Mutating a 64-residue minibinder against an FHA domain-containing protein

The target is an FHA domain-containing protein from Pseudomonadota.

Target sequence, possibly a single domain of the protein: MAILAQLVDDVVVSKFDLKPGQLTIGRHPDNDVMIDDISVSGHHAVIEVVSSKYLDGALEFFIVDKGSKNGTFINEQSVNERERLVDGDVVRLAWNKFKLIDDGGNQLASTAHVLQ

Starting binder sequence: NPLTPKEAMNYYLQDSRKYILMIIDNLSARPDFEEMSKEQQRKVIALKKRFEKKLADVEALIAQ

Predicted complex (target, then binder):
Amino acid sequence: MAILAQLVDDVVVSKFDLKPGQLTIGRHPDNDVMIDDISVSGHHAVIEVVSSKYLDGALEFFIVDKGSKNGTFINEQSVNERERLVDGDVVRLAWNKFKLIDDGGNQLASTAHVLQ
Amino acid sequence: NPLTPKEAMNYYLQDSRKYILMIIDNLSARPDFEEMSKEQQRKVIALKKRFEKKLADVEALIAQ
């Protein structure tokens, strides 16, 4: 099981299920994840979720910056175009933080992991 | 028919209201709240109040 957890002041305020396909993120309401923050571009970034061919039920994740004004970051390092995400990575779109949680279905550990 | 600026602003405010309400609901219905430290509980309560103020501001703009 995988989720993208939105953080404000280190508090999880939203959780979004990650399933094969794309999850669009931006200020515009047409995004799958809308961020009501002027510093975020209308169509800021996309998370690509790909089923692994090698491990049943495993997912691979990538983040694609769509030419954002204020940038996309993984663990505070800038994303130029497309970068791989792994469990525990903190993604920041402008000043809005999210955490990737991919723990293979342990919901109790996932909750504790996100809060850490 | 294309939207007037006023109609476009109203749709934006309604979407913002929906977003803020979702955040407040998530903060209110937290099954892990009792397991949090007192400091984390204070953060959740304070954050909920902050979004409740944002909601009031958006609702006031809709009413104009």

All structures and binding changes here are computational predictions, not experimental observations.

1. The predicted binding verdict on I23Y in the binder is that it worsens. The mutation replaces a branched aliphatic side chain in helix 1 with a larger, more polar aromatic one. Neither the starting design nor the variant can be placed reliably on the target, so there are no contacts to explain the loss. The starting design remains the incumbent, meaning the best design so far and the parent of the next variant.

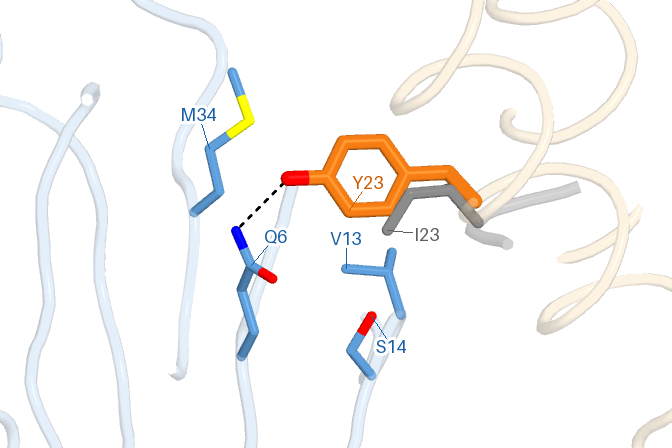
Binder mutation I23Y near target Q6, V13, S14 and M34, with the old side chain in gray, the new one in orange and target residues in blue. Each close-up shows one of several predicted models, with close polar atoms joined by dashes; the text goes by what most predictions agree on, which may be fewer bonds.

2. Given Y19K/N26D, predicted binding to the target drops. Both mutations put charges on helix 1, one replacing an aromatic ring and the other a neutral amide. The binding geometry is uncertain before and after, and the loss cannot be assigned to either mutation alone. Neither is kept.

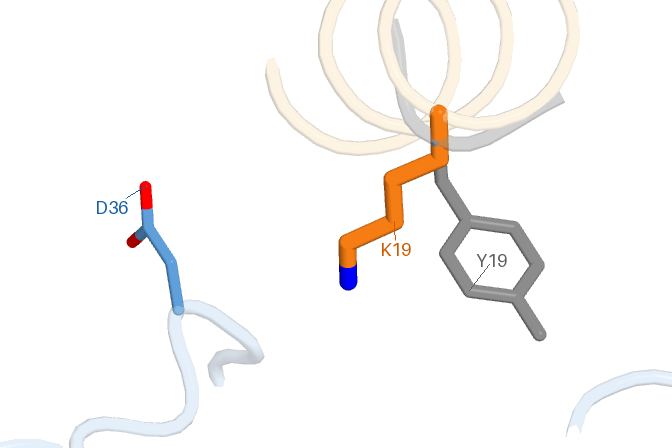
Binder mutation Y19K near target D36, with the old binder superimposed on the new pose.

3. The R30I substitution reduces predicted affinity for the target. It trades a long, charged side chain in the loop after binder helix 1 for a hydrophobic, beta-branched one. With no dependable docking for either design, the cause stays open, and the incumbent keeps R30.

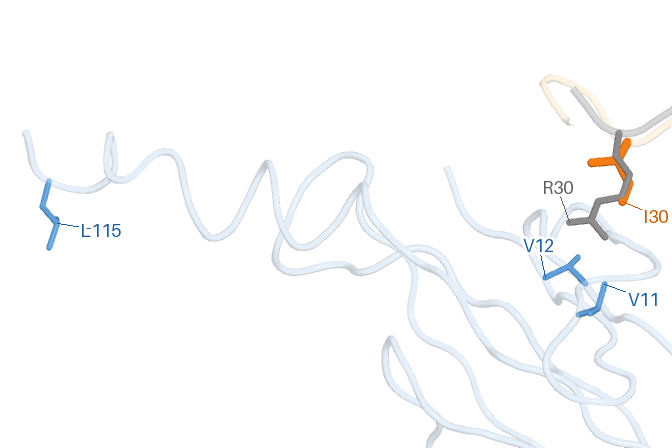
Binder mutation R30I with target V11, V12 and L115.

4. The expected consequence of L27F is weakened binding. This helix 1 position stays hydrophobic but gains a bulkier, more rigid side chain. Size may be the problem, although there is no trustworthy interface in which to check that. The incumbent keeps L27.

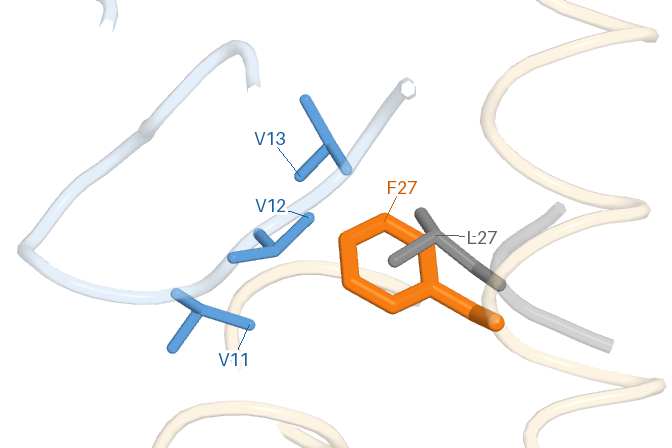
Binder mutation L27F with target V11, V12 and V13.

5. For R30S, the computed verdict is that binding holds about steady. Serine leaves the binder loop small and polar at this position, which is apparently easier to tolerate than isoleucine. The binder still has no well-defined placement on the target, and the mutation is not carried forward.

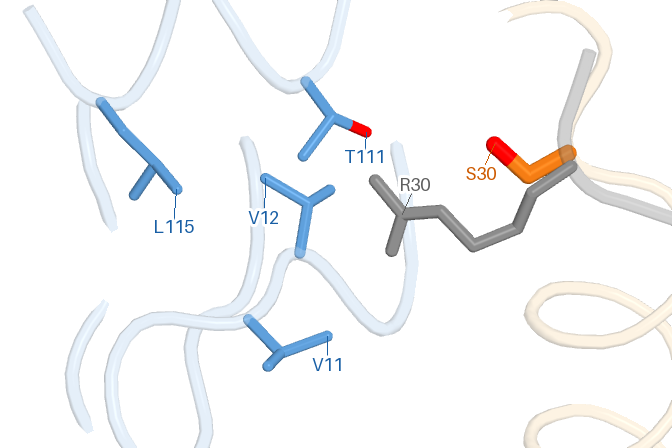
Binder mutation R30S with target V11, V12, T111 and L115.

6. Given S16R, modelled binding to the target rises. The complex now has a defined geometry, in which the new arginine on helix 1 lies against target D36 and forms a salt bridge with it. Target D36 and D37 make an acidic patch on a loop, and a long, positive side chain plausibly supplies reach and charge that serine lacks. The S16R variant becomes the incumbent.

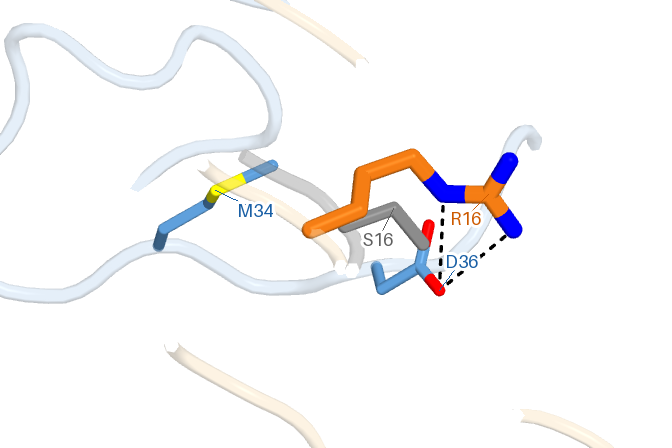
Binder mutation S16R with target M34 and D36.

7. The R30P/R50K double substitution sharply reduces predicted affinity. In the incumbent, loop residue R30 hydrogen-bonds to the backbone of target V12, and R50 on helix 3 forms a salt bridge with target D9. The variant no longer docks reliably. Proline cannot donate that hydrogen bond and restricts the loop, while lysine keeps the charge but has less reach and fewer hydrogen-bonding options than arginine. Either could contribute, and both mutations are discarded.

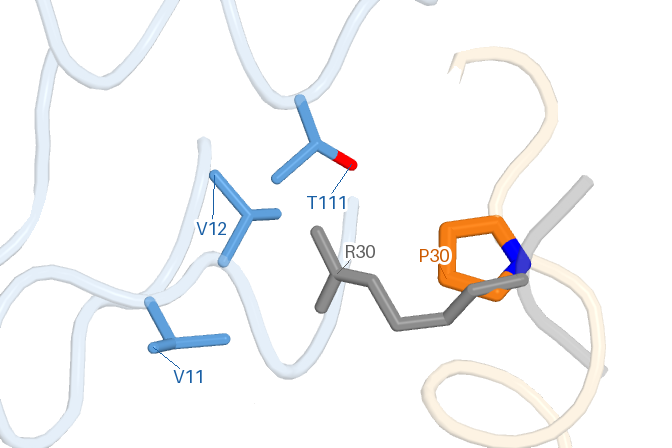
Binder mutation R30P with target V11, V12 and T111.

8. The predicted consequence of E52Q is essentially preserved binding. Neither glutamate nor glutamine at this helix 3 position makes a lasting contact with the target, which probably explains why removing the charge matters so little. The incumbent keeps E52.

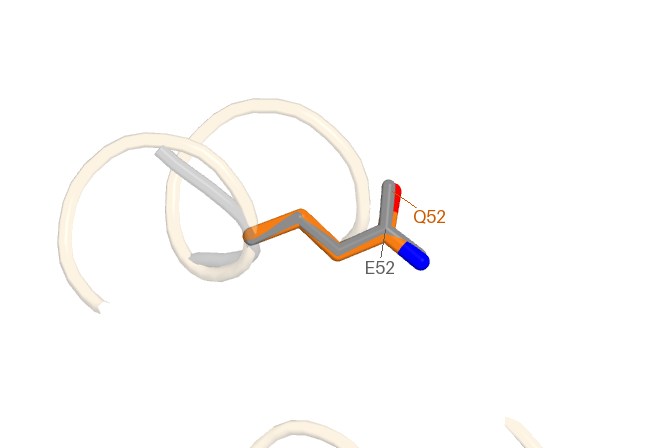
Binder mutation E52Q, with no target residue near enough to draw.

9. The modelled verdict on R16N/I23M is much worse binding. In the incumbent's helix 1, R16 pairs with target D36 and I23 rests against target V13, whereas the variant has no reliable placement. A short, neutral asparagine cannot make the salt bridge, so it is a natural suspect given variant 6. However, the flexible methionine may also disturb packing, and the two effects are not separated. Neither mutation is kept.

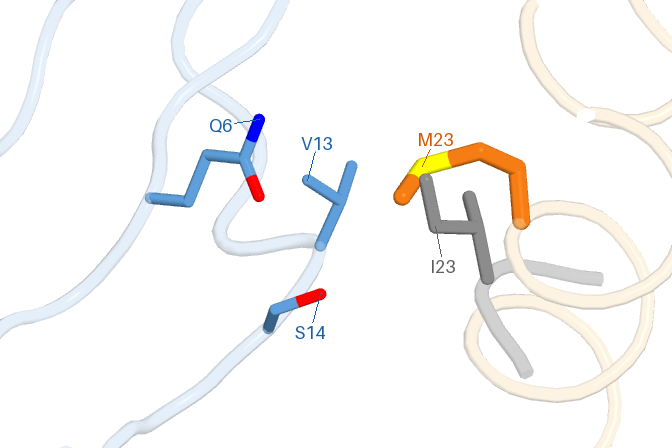
Binder mutation I23M with target Q6, V13 and S14.

10. With I23L/F51Y, computed binding to the target rises. Leucine on helix 1 sits against target V13 as isoleucine did, and tyrosine on helix 3 only grazes target V8, like the phenylalanine before it. The gains appear elsewhere: binder K43 forms a salt bridge with target D10, and binder V44 packs against target V11. This suggests a subtle improvement in how the helices sit, though neither mutation can be credited alone. The incumbent is now S16R/I23L/F51Y.

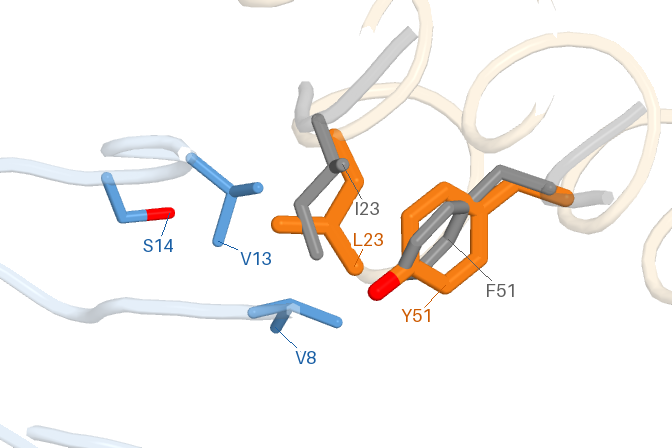
Binder mutations I23L/F51Y with target V8, V13 and S14.

11. The L27F substitution, made in this new background, greatly reduces predicted affinity. Binder L27 on helix 1 makes only light contact with target V11 and V13, and with phenylalanine the defined binding geometry disappears. Together with variant 4, this suggests that the ring fits poorly here. A light contact does not necessarily mean there is room for a larger residue. The incumbent keeps L27.

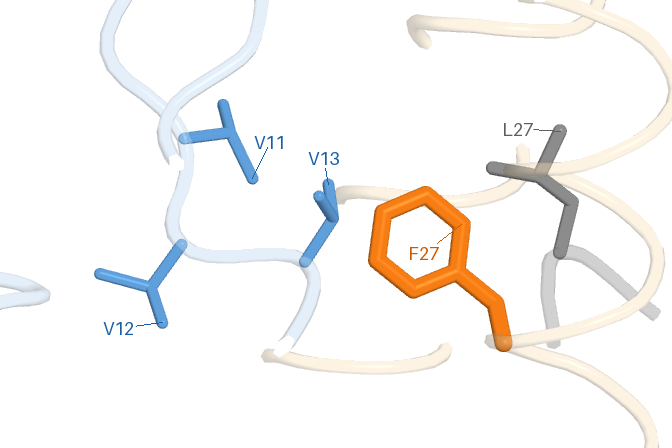
Binder mutation L27F beside target V11, V12 and V13.

12. The computed consequence of I20Y is weakened binding. Binder I20 on helix 1 only brushes target D36, whereas tyrosine packs against it and adds a hydrogen bond. Binder R16 also gains contact with target M34, but binder Y19 loses its hydrogen bond to target Q6. One reading is that accommodating the ring costs a neighboring interaction worth more than the new ones. The incumbent keeps I20.

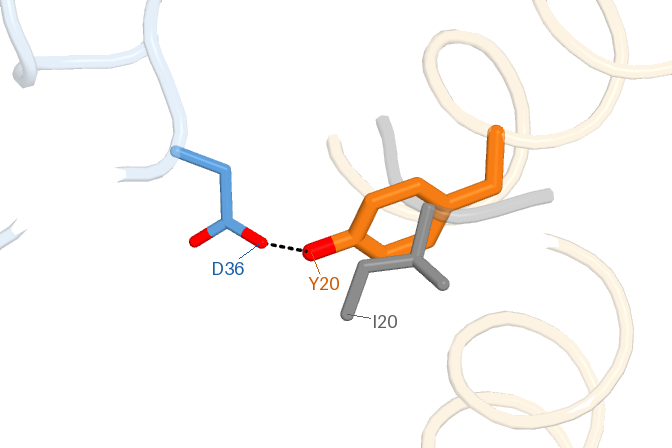
Binder mutation I20Y with target D36.

13. For S28M, the predicted verdict is that binding worsens greatly. Binder S28, late in helix 1, has no persistent target contact, yet the methionine variant cannot be docked with confidence. The contacts do not explain this, although a larger hydrophobic residue might disturb the binder's own structure near the loop. The mutation is dropped.

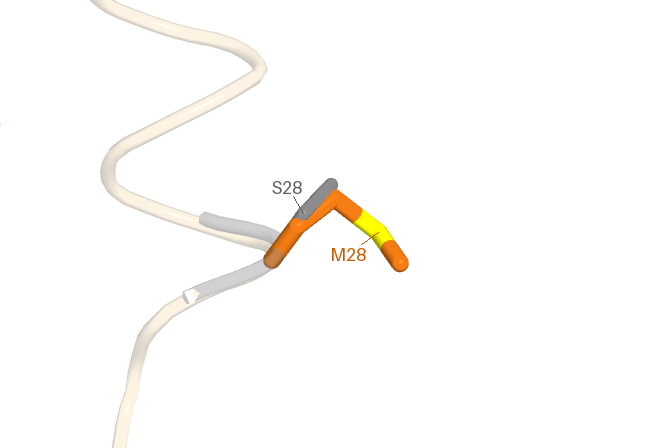
Binder mutation S28M, with no target residue within drawing range.

14. Given N26Y, modelled binding drops steeply. Binder N26 on helix 1 hydrogen-bonds to the backbone of target V13 and to target S14, and the tyrosine variant has no settled position on the target. A compact amide can both donate and accept hydrogen bonds close to the helix, and a long aromatic side chain probably cannot reproduce that geometry. The incumbent keeps N26.

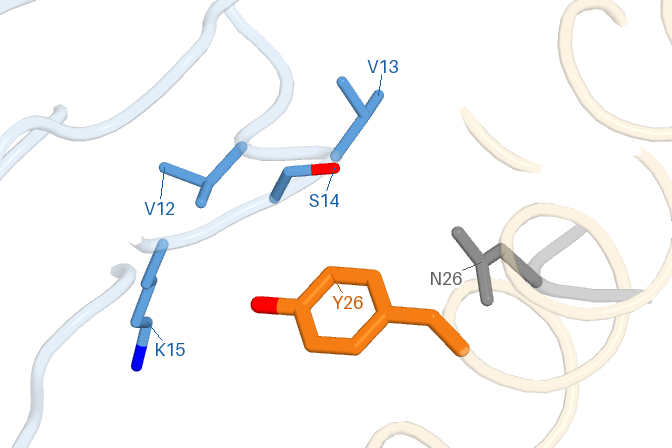
Binder mutation N26Y with target V12, V13, S14 and K15.

15. The R17Y/P31K double substitution greatly enhances predicted affinity. Neither binder position, 17 in helix 1 or 31 in helix 2, holds a steady target contact before or after, but the binder shifts on the target. Binder Y12 gains a hydrogen bond to target D37 and packs against target D37 and I38. Meanwhile, binder D15 leaves target P29, and binder R16 gives up its packing and salt bridge with target D36. The benefit appears to be indirect, perhaps through the binder's shape or charge distribution, and cannot be pinned on one mutation. Both join the incumbent.

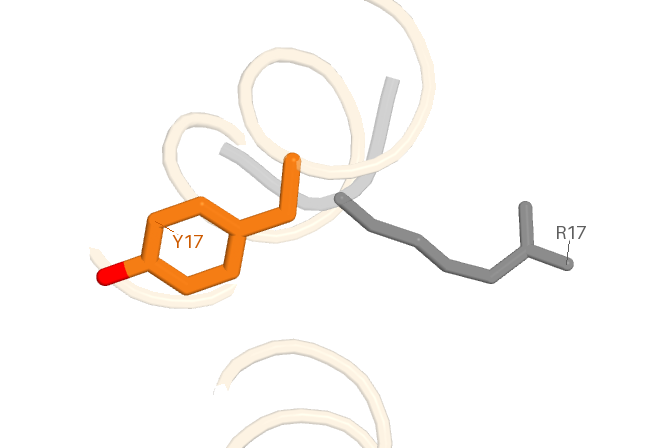
Binder mutation R17Y, with the old binder superimposed on the new pose and no target residue near enough to draw.

16. The expected consequence of Y19F is weakened binding. Phenylalanine on helix 1 retains the packing against target I35 and D36 but lacks the hydroxyl, and the hydrogen bond to target Q6 is lost. Since the ring contacts survive, that bond is the likely difference, which also fits variant 12. The incumbent keeps Y19.

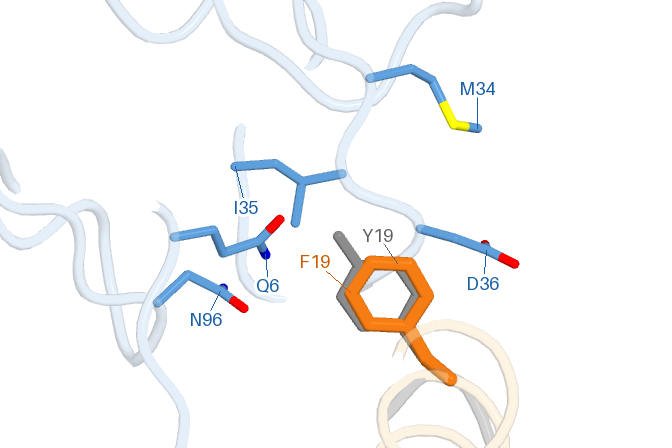
Binder mutation Y19F with target Q6, M34, I35, D36 and N96.

17. The computed verdict on Y12F is much worse binding. Binder Y12 on helix 1 hydrogen-bonds to target D37 and S39 while lying against target D37, I38 and S39. Phenylalanine maintains none of these contacts, not even the packing. The hydroxyl seems to hold the whole ring on this largely polar loop, which may be why removing it costs more here than at binder position 19. The incumbent keeps Y12.

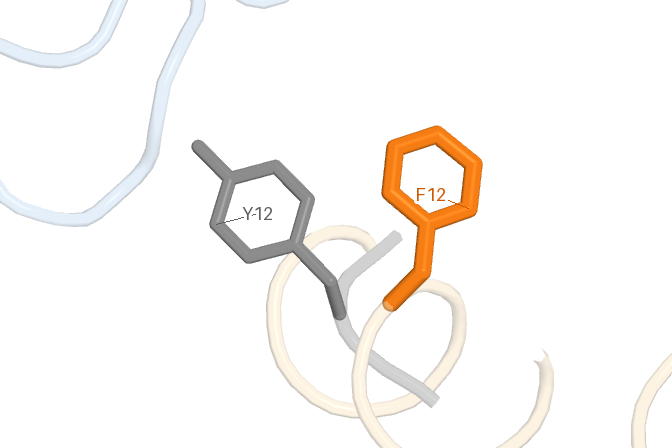
Binder mutation Y12F, with the old binder overlaid on the new pose and no target residue within drawing range.

18. With R16Q, predicted binding to the target drops. In the incumbent's shifted pose, R16 on helix 1 forms a salt bridge with target D37, packs against target W95, and hydrogen-bonds to that residue's backbone and to target N96. Glutamine instead touches target D37 and hydrogen-bonds to the backbone of target D36. It remains in the interface but apparently lacks the charge and length to tie the two target loops together. The incumbent keeps R16.

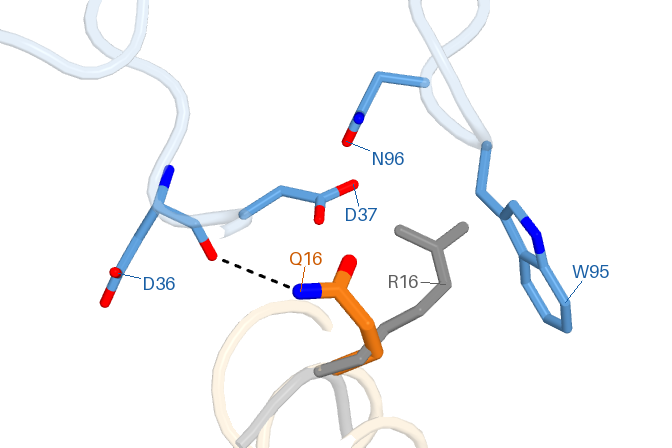
Binder mutation R16Q with target D36, D37, W95 and N96.

19. The R30S substitution, made on the current incumbent, enhances predicted affinity. Binder R30 no longer has its earlier hydrogen bond to target V12, and serine makes no lasting target contact either, so the contacts do not account for the gain. A small polar residue may simply suit the loop in this arrangement. The same mutation is about neutral in variant 5, so its effect depends on the background. This time it is carried forward.

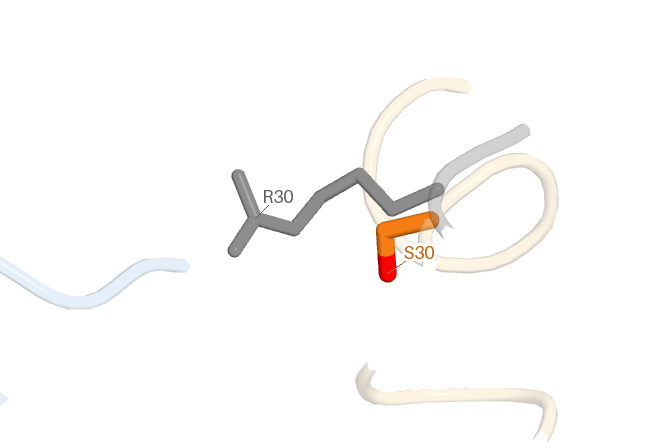
Binder mutation R30S, with no target residue close enough to show.

The best design overall is variant 19, which carries S16R/R17Y/I23L/R30S/P31K/F51Y. It is predicted to bind far better than the starting design, with a confidently modelled interface.

Final binder sequence: NPLTPKEAMNYYLQDRYKYILMLIDNLSASKDFEEMSKEQQRKVIALKKRYEKKLADVEALIAQ

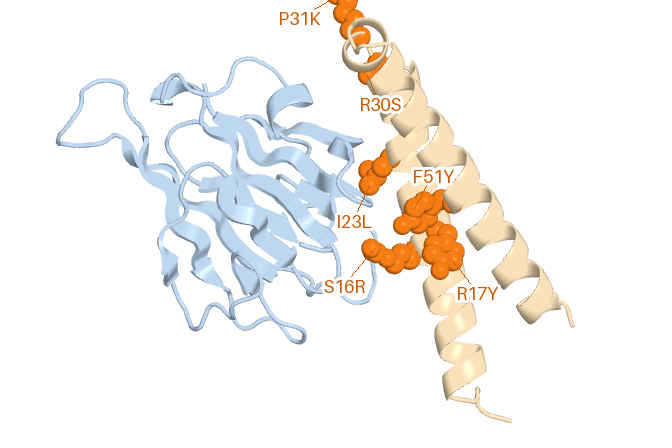
The whole final complex, with the target in pale blue, the binder in pale orange and side chains that differ from the start as orange spheres.

Against this target, the predictions favor a binder whose helix 1 makes specific polar contacts around the acidic loop. That means tyrosine at binder position 12 for target D37 and S39, arginine at 16 for target D37, W95 and N96, and tyrosine at 19 to cover target I35 and D36 while reaching target Q6. These positions have the most direct support, since single mutations at each lower predicted binding.

On the target's valine-rich strands, the favored design uses mostly aliphatic side chains: binder I20 on target V8, binder L23 and L27 on target V13, and binder L47 on target V8, D9 and V11. Around them, binder R50 forms a salt bridge with target D9, and binder Y51 hydrogen-bonds to the same aspartate while packing against it and target V8. Binder D32 pairs with target K15, and binder Q40 rests on target A112. The individual contributions of binder positions 32, 40, 47, 50 and 51 are not isolated.

The predictions disfavor the aromatic replacements tried at binder positions 20, 23, 26 and 27, methionine at 28, removal of the hydroxyl at 12 or 19, and a shorter, neutral residue at 16. They also favor Y17 with K31, and serine at 30 in that background, so binder positions without a steady target contact deserve attention too.